Researcher: A single tryptophan sits among the helices and loops of this site, on a helix-turn-helix transcriptional regulator from Rhizobiaceae.

The target sequence is: MENEHALTLWRKSHKPKAVTQAALGKALGISRWYVNRLETGNRTPSFDLAMKIERVTGGEVKARDFAKSEEAEQ

The starting nanobody, numbered sequentially, is: QVQLQESGGGLVQAGGSLRLSCVASGRISSDDFLVWFRQAPGKERKFVAAIMEIYERYAESVKGRFTISRDNAKNTVHLQMNSLKPEDTAVYYCHSFDAAGNKDYWGKGTQVTVSS

Here is the predicted structure of the unmutated complex.
Amino acid sequence: MENEHALTLWRKSHKPKAVTQAALGKALGISRWYVNRLETGNRTPSFDLAMKIERVTGGEVKARDFAKSEEAEQ
Amino acid sequence: QVQLQESGGGLVQAGGSLRLSCVASGRISSDDFLVWFRQAPGKERKFVAAIMEIYERYAESVKGRFTISRDNAKNTVHLQMNSLKPEDTAVYYCHSFDAAGNKDYWGKGTQVTVSS
């Protein structure tokens, strides 16, 4: 099992099934492709988008969950 | 512009039930996440439950006891709280995020007090 992004884990914690990347993209006003790139670390969101994600997830996924991939381990 | 109004709070004995309602003034999309948070005195606001379309998410501490539901025709979200415990005592807040308009909406909160 790979180390999944906080946003991926958040989507998978829903019932009856995981929120799809498409459904999350619709809620954020971005494409499902963009959601995928955020979750795989292939793109860092703008500050404005990071704050939207924080609001949509009720504070469970924070801006630092996207910005810290290149910093010191842990 | 949307305004959120919570209701249904009150004093209840442990083991009892309450049903909170959050009514939105204005249109909210079925694609928007509607979230209940709670804040106990002296503590930070914490996630309780969320609903979007068919998707529901619950804090671990409330799973099996609380059920979130939505009536889009009435722009209302409900939180059915069963098997209440003293640790559920808090002000409960309703929150909505409108991604199209990029706007957050918060209710003023409703007090829930669970006595032993």
């Amino acid at each position: 099992m790979e180390n999944e992004h906080a946003l991926t884990l958040w989507r998978k914690s829903h019932k009856p099934k995981a929120v799809t990347q498409a459904a999350l993209g619709k809620a954020l006003g971005i494409s499902r492709w963009y959601v995928n790139r955020l979750e795989t670390g292939n793109r860092t969101p703008s500050f404005d988008l990071a704050m939207k994600i924080e609001r949509v997830t009720g504070g469970e996924v924070k801006a630092r969950d996207f910005a810290k991939s290149e910093e010191a381990e842990q | 512009q949307v305004q959120l109004q919570e209701s249904g709070g009150g004093l209840v004995q442990a083991g009892g039930s309450l049903r909170l309602s959050c009514v939105a003034s204005g249109r909210i999309s079925s694609d928007d996440f509607l979230v209940w948070f709670r804040q106990a005195p002296g503590k930070e606001r914490k996630f309780v439950a969320a609903i979007m379309e068919i998707y529901e998410r619950y804090a671990e501490s409330v799973k099996g006891r609380f059920t979130i539901s939505r009536d889009n025709a009435k722009n209302t979200v409900h939180l059915q709280m069963n098997s209440l415990k003293p640790e559920d005592t808090a002000v409960y807040y309703c929150h909505s995020f409108d991604a199209a308009g990029n706007k957050d909406y918060w209710g003023k909160g409703t007090q829930v007090t669970v006595s032993s």

What happens with R to Y at position 57 of the binder?

Modeller: Every structure and binding effect here is computed, not measured. This swap is predicted to be deleterious. In CDR2, R57 lies against the target's W10, S13 and H14, hydrogen-bonds to the T57 backbone and forms a salt bridge with E60. Tyrosine cannot supply that charge, but the design has no reliable pose, so the cause is uncertain.

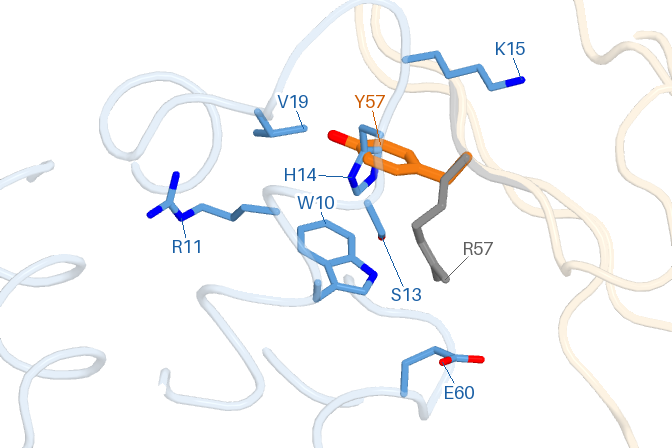
R to Y at position 57, overlaid on the earlier pose near W10, H14 and E60, with the old side chain gray, the new orange and the target blue. Dashes in these pictures mark polar contacts in a single prediction; the text counts only contacts that most of the models share.

Researcher: And E to R at position 56 with R to L at position 57?

Modeller: That pair is also predicted to be deleterious. The binder's E56 makes a backbone-to-backbone hydrogen bond with the target's K15, and leucine cannot reproduce the polar bonds of R57. Again the pose is too uncertain to interpret, and the starting design remains the current lead.

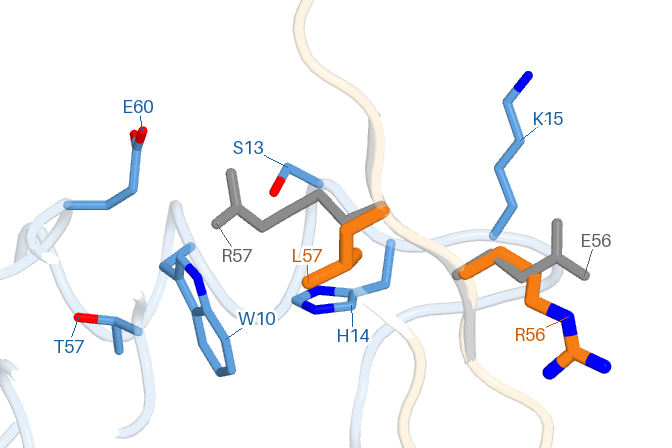
E to R at position 56 and R to L at position 57, overlaid on the earlier pose near W10, K15 and E60.

Researcher: What about A to V at position 99?

Modeller: The swap is predicted to be beneficial, giving a new current lead. Both side chains meet the target's L28 from CDR3. Valine's two extra carbons probably fill that hydrophobic spot more snugly.

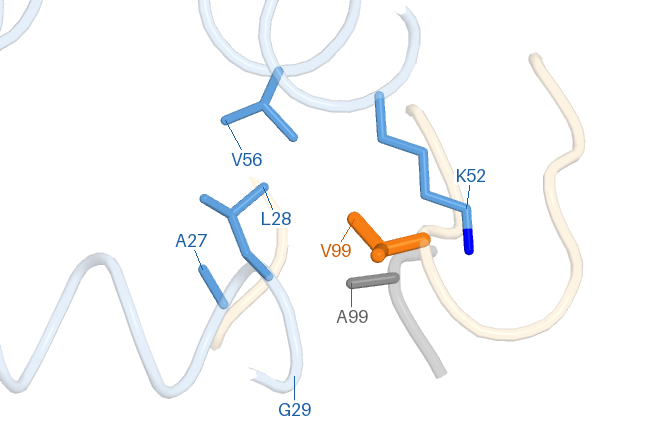
A to V at position 99, beside the target's A27, L28 and V56.

Researcher: How does F to Y at position 97 fare?

Modeller: It is predicted to be neutral, so F97 stays. Either ring rests on the target's K52, R55 and V56, with no new bond from the hydroxyl. Elsewhere, the binder's D31 loses its salt bridge to K26 and N102 stops touching K52, at no evident net cost.

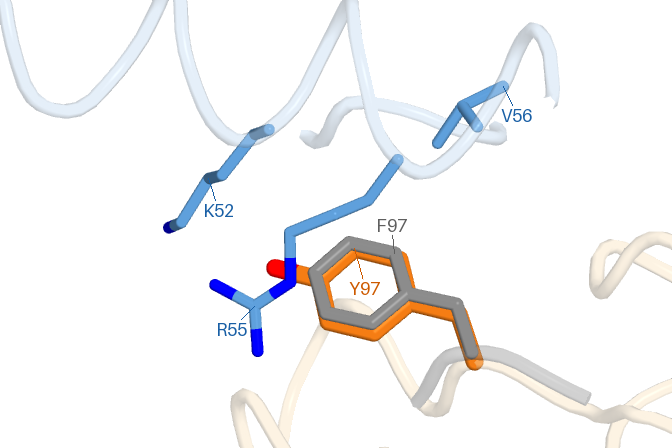
F to Y at position 97, against the target's K52, R55 and V56.

Researcher: Take M to Y at position 52 with V to A at position 99.

Modeller: Together they are predicted to be deleterious. The binder's M52 only grazes V19 and A23, whereas tyrosine leans on A27. Alanine trades L28 for A27 and a backbone hydrogen bond to K52. The binder's D31 also leaves K26, and its F33 leaves W10. The two swaps' effects cannot be separated here.

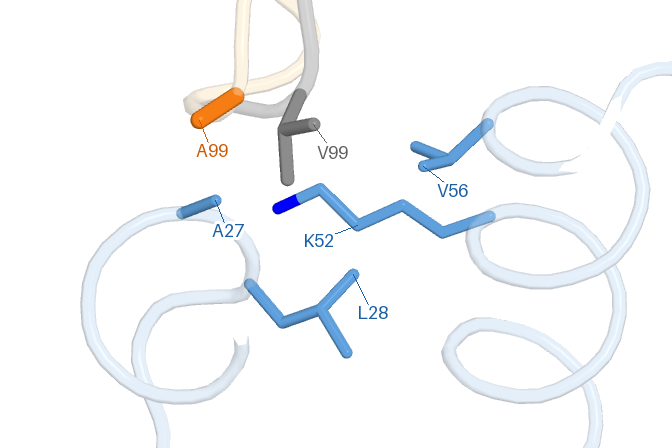
V to A at position 99, near the target's A27, L28 and K52.

Researcher: What of I to Q at position 54 with Y to W at position 55?

Modeller: A deleterious effect is predicted. The binder's I54 sits on the target's P16, while glutamine merely brushes K15 and P16. Tryptophan keeps most of Y55's packing and hydrogen-bonds to the K17 and A18 backbone. The binder's R57 exchanges its bond to T57 for one to S13. The added bonds may not repay the lost hydrophobic fit.

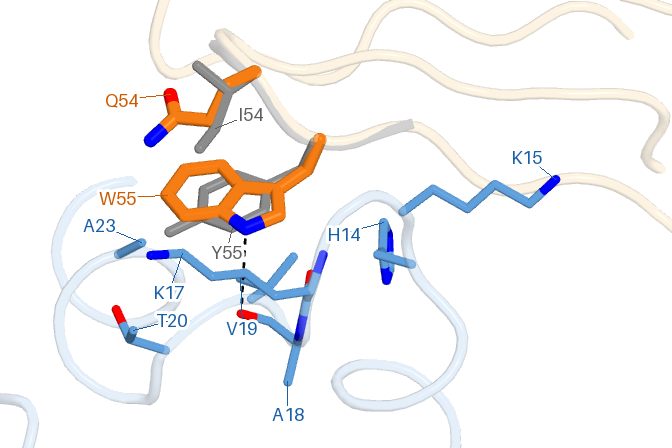
I to Q at position 54 and Y to W at position 55, along the target's H14, K17, A18 and V19.

Researcher: And F to T at position 33 with R to N at position 57?

Modeller: This design is predicted to be beneficial and becomes the current lead. In CDR1, threonine gives up F33's packing on W10 and V56 but hydrogen-bonds to the V56 backbone. Asparagine loses the W10, T57 and E60 contacts, keeps H14 and bonds to S13. The binder's V35 and F47 now reach G58, and M52 settles on V19. Smaller side chains may let the surfaces draw closer, though neither swap can be credited alone.

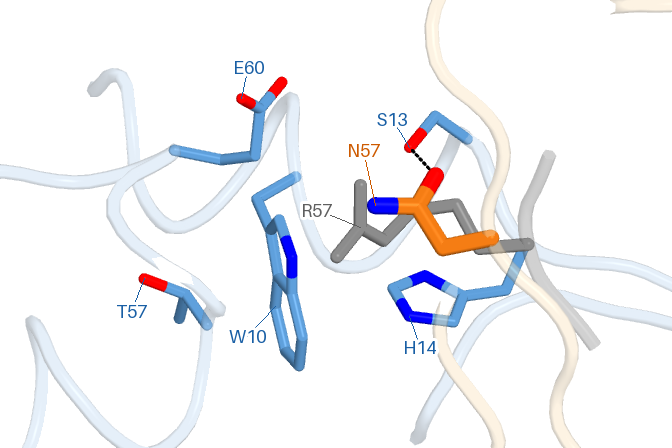
R to N at position 57, near the target's W10, S13, H14 and E60.

Researcher: What does E to M at position 53 do?

Modeller: It is predicted to be beneficial, and the current lead takes it on. The binder's E53 has no lasting contact, whereas methionine lies across the target's A23, K26 and A27. Two alanines and a lysine's carbon chain plausibly suit a flexible, nonpolar partner. The binder's T33 also gains packing against V56.

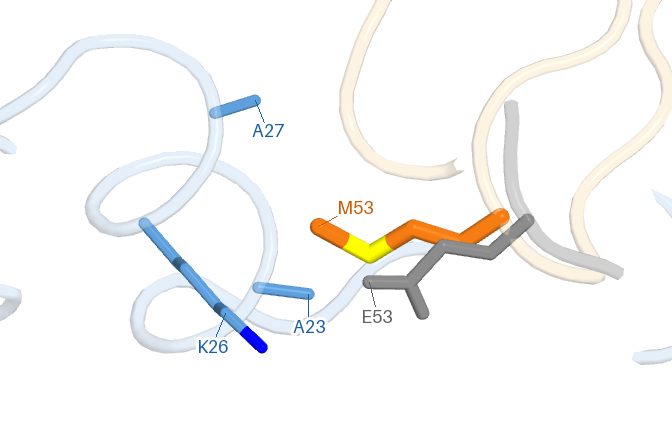
E to M at position 53, by the target's A23, K26 and A27.

Researcher: How about F to Y at position 97 with V to A at position 99?

Modeller: The combination is predicted to be deleterious. The ring keeps the same target neighbors, but alanine leaves L28 and makes only a backbone hydrogen bond to K52. Since the tyrosine was neutral earlier, suspicion falls on the alanine.

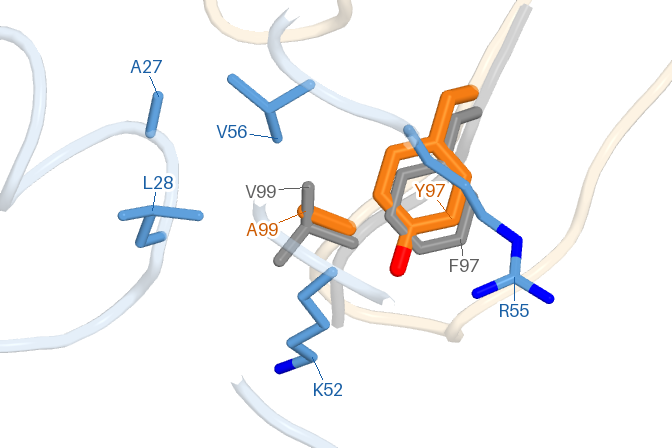
F to Y at position 97 and V to A at position 99, near the target's L28, K52 and R55.

Researcher: And V to A at position 99 alone?

Modeller: That too is predicted to be deleterious. The same exchange occurs, suggesting that a bond to the target's K52 does not make up for valine's contact with L28.

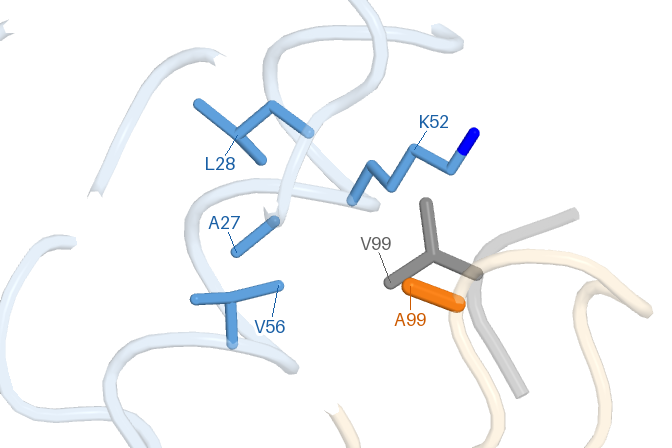
V to A at position 99, with the target's L28, K52 and V56.

Researcher: What about F to Y at position 97 with V to I at position 99?

Modeller: This pair is predicted to be strongly deleterious. Tyrosine again keeps the ring's contacts, but isoleucine meets A27 and V56 instead of L28, and the binder's N102 comes off K52. Isoleucine may be too large for valine's spot, although it appears only alongside the tyrosine.

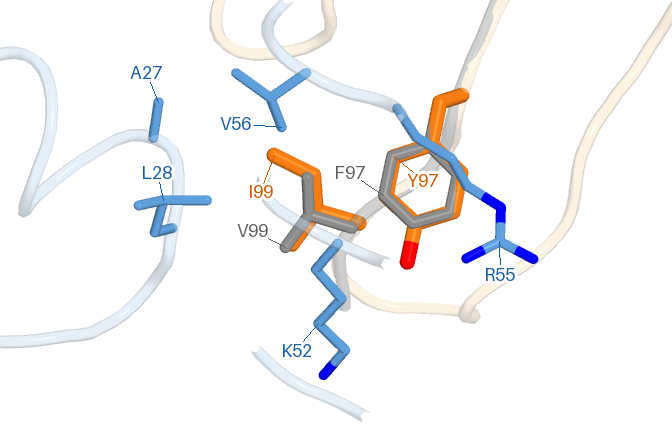
F to Y at position 97 and V to I at position 99, among the target's A27, L28, K52 and V56.

Researcher: Consider Y to Q at position 55.

Modeller: A strongly deleterious effect is predicted. The binder's Y55 spans the target's H14, K17, A18, V19 and A23, while glutamine keeps just H14 and V19. The binder's M53 also loses A23 and K26, and T33 loses its V56 packing. The broad ring seems to seat the surrounding interface as well as itself.

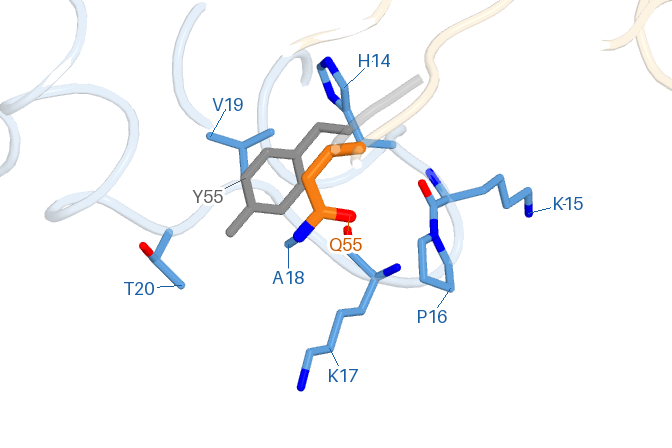
Y to Q at position 55, beside the target's loop from H14 to T20.

Researcher: And D to E at position 104?

Modeller: The swap is predicted to be deleterious. Both acids form a salt bridge from CDR3 to the target's R55, and glutamate adds packing there, so the contacts don't explain the result.

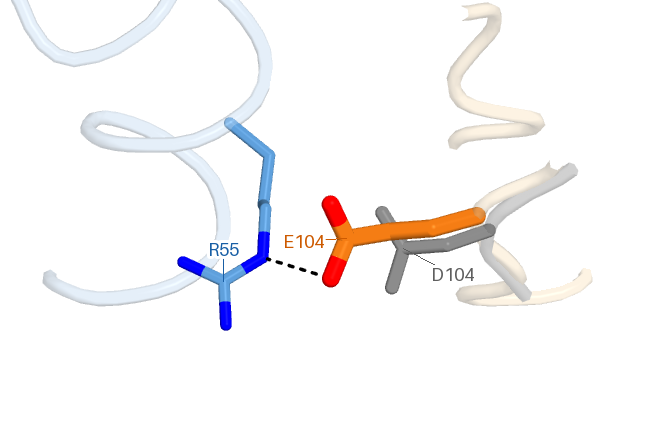
D to E at position 104, facing the target's R55.

Researcher: What if A to L at position 100 accompanies D to E at position 104?

Modeller: That design is likewise predicted to be deleterious. Neither alanine nor leucine holds a contact with the target, and glutamate meets R55 as before. Leucine offers no apparent rescue.

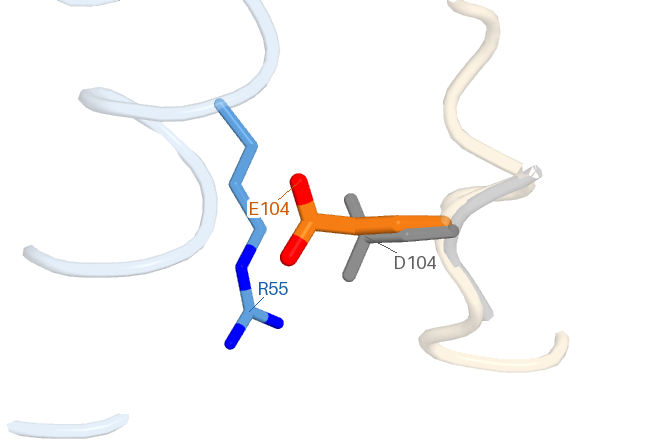
D to E at position 104, next to the target's R55.

Researcher: How do M to F at position 52 and M to E at position 53 fare?

Modeller: They are predicted to be strongly deleterious together. Phenylalanine keeps the target's V19 and A27 and adds A23. Glutamate, however, abandons A23 and A27 and scarcely reaches K26, while the binder's T33 loses its V56 packing. Undoing the earlier methionine gain probably contributes, and the ring's share is unknown.

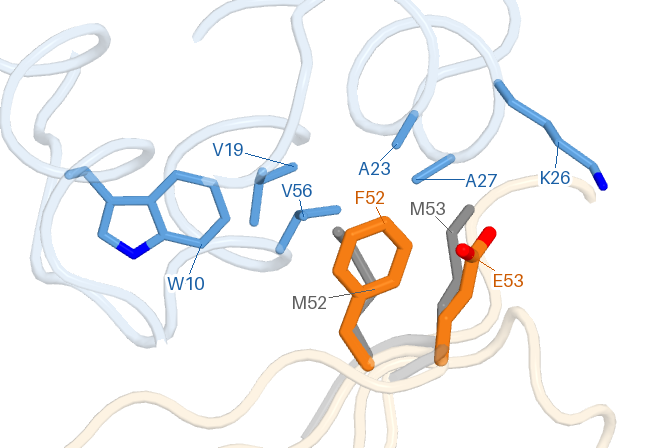
M to F at position 52 and M to E at position 53, near the target's V19, A23, K26 and A27.

Researcher: And V to D at position 35 with D to Q at position 104?

Modeller: The pair is predicted to be deleterious. Aspartate loses valine's contact with the target's G58, and uncharged glutamine touches R55 without a salt bridge. The binder's T33 comes off V56 and F37 off G58, though V99 gains a backbone hydrogen bond to K52. Either swap could be responsible.

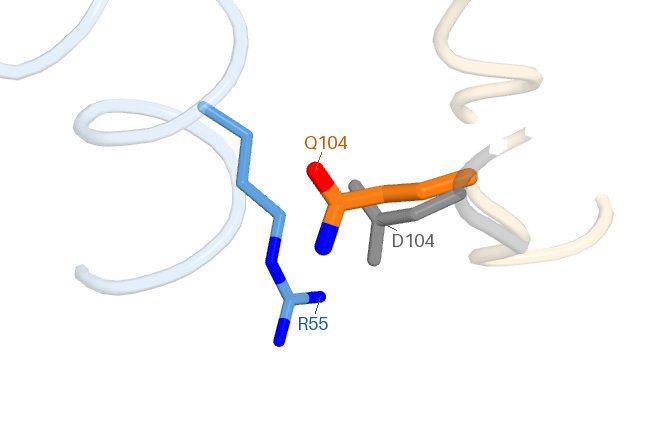
D to Q at position 104, beside the target's R55.

Researcher: Which design comes out best overall?

Modeller: The current lead, carrying T33, M53, N57 and V99. It is predicted to bind far better than the start, with moderate confidence in its interface.

Its sequence is: QVQLQESGGGLVQAGGSLRLSCVASGRISSDDTLVWFRQAPGKERKFVAAIMMIYENYAESVKGRFTISRDNAKNTVHLQMNSLKPEDTAVYYCHSFDVAGNKDYWGKGTQVTVSS

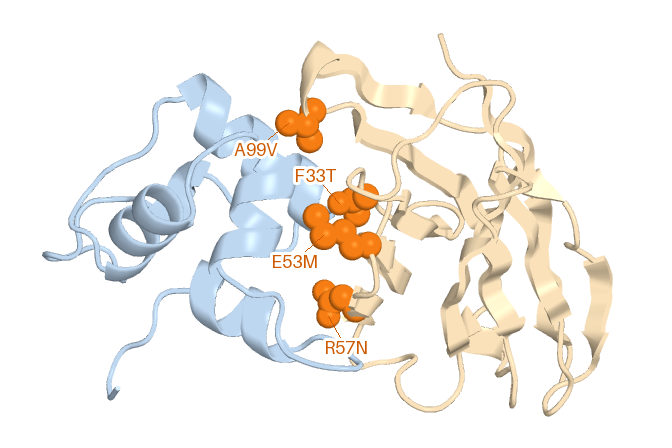
The final complex, with the target pale blue, the binder pale orange and side chains that differ from the start as orange spheres.

Researcher: So what does this target want from a binder?

Modeller: The predictions favor closely fitted hydrophobic side chains: Y55 along the target's loop from H14 to V19, M53 across A23, K26 and A27, and V99 against L28. An aromatic ring at binder position 97 covers K52, R55 and V56, while I54 meets P16 and V35, F37 and F47 surround G58.

Among polar residues, they favor the small pair T33 and N57, bonding to the target's V56 backbone and S13, and aspartate at 104 facing R55. The binder's D31 also pairs with K26.

They argue against glutamine at binder position 55, glutamate at 53 or 104, alanine at 99 and tyrosine at 57. Isoleucine at 99 and aromatic rings at 52 look doubtful too, though these appear only with other swaps.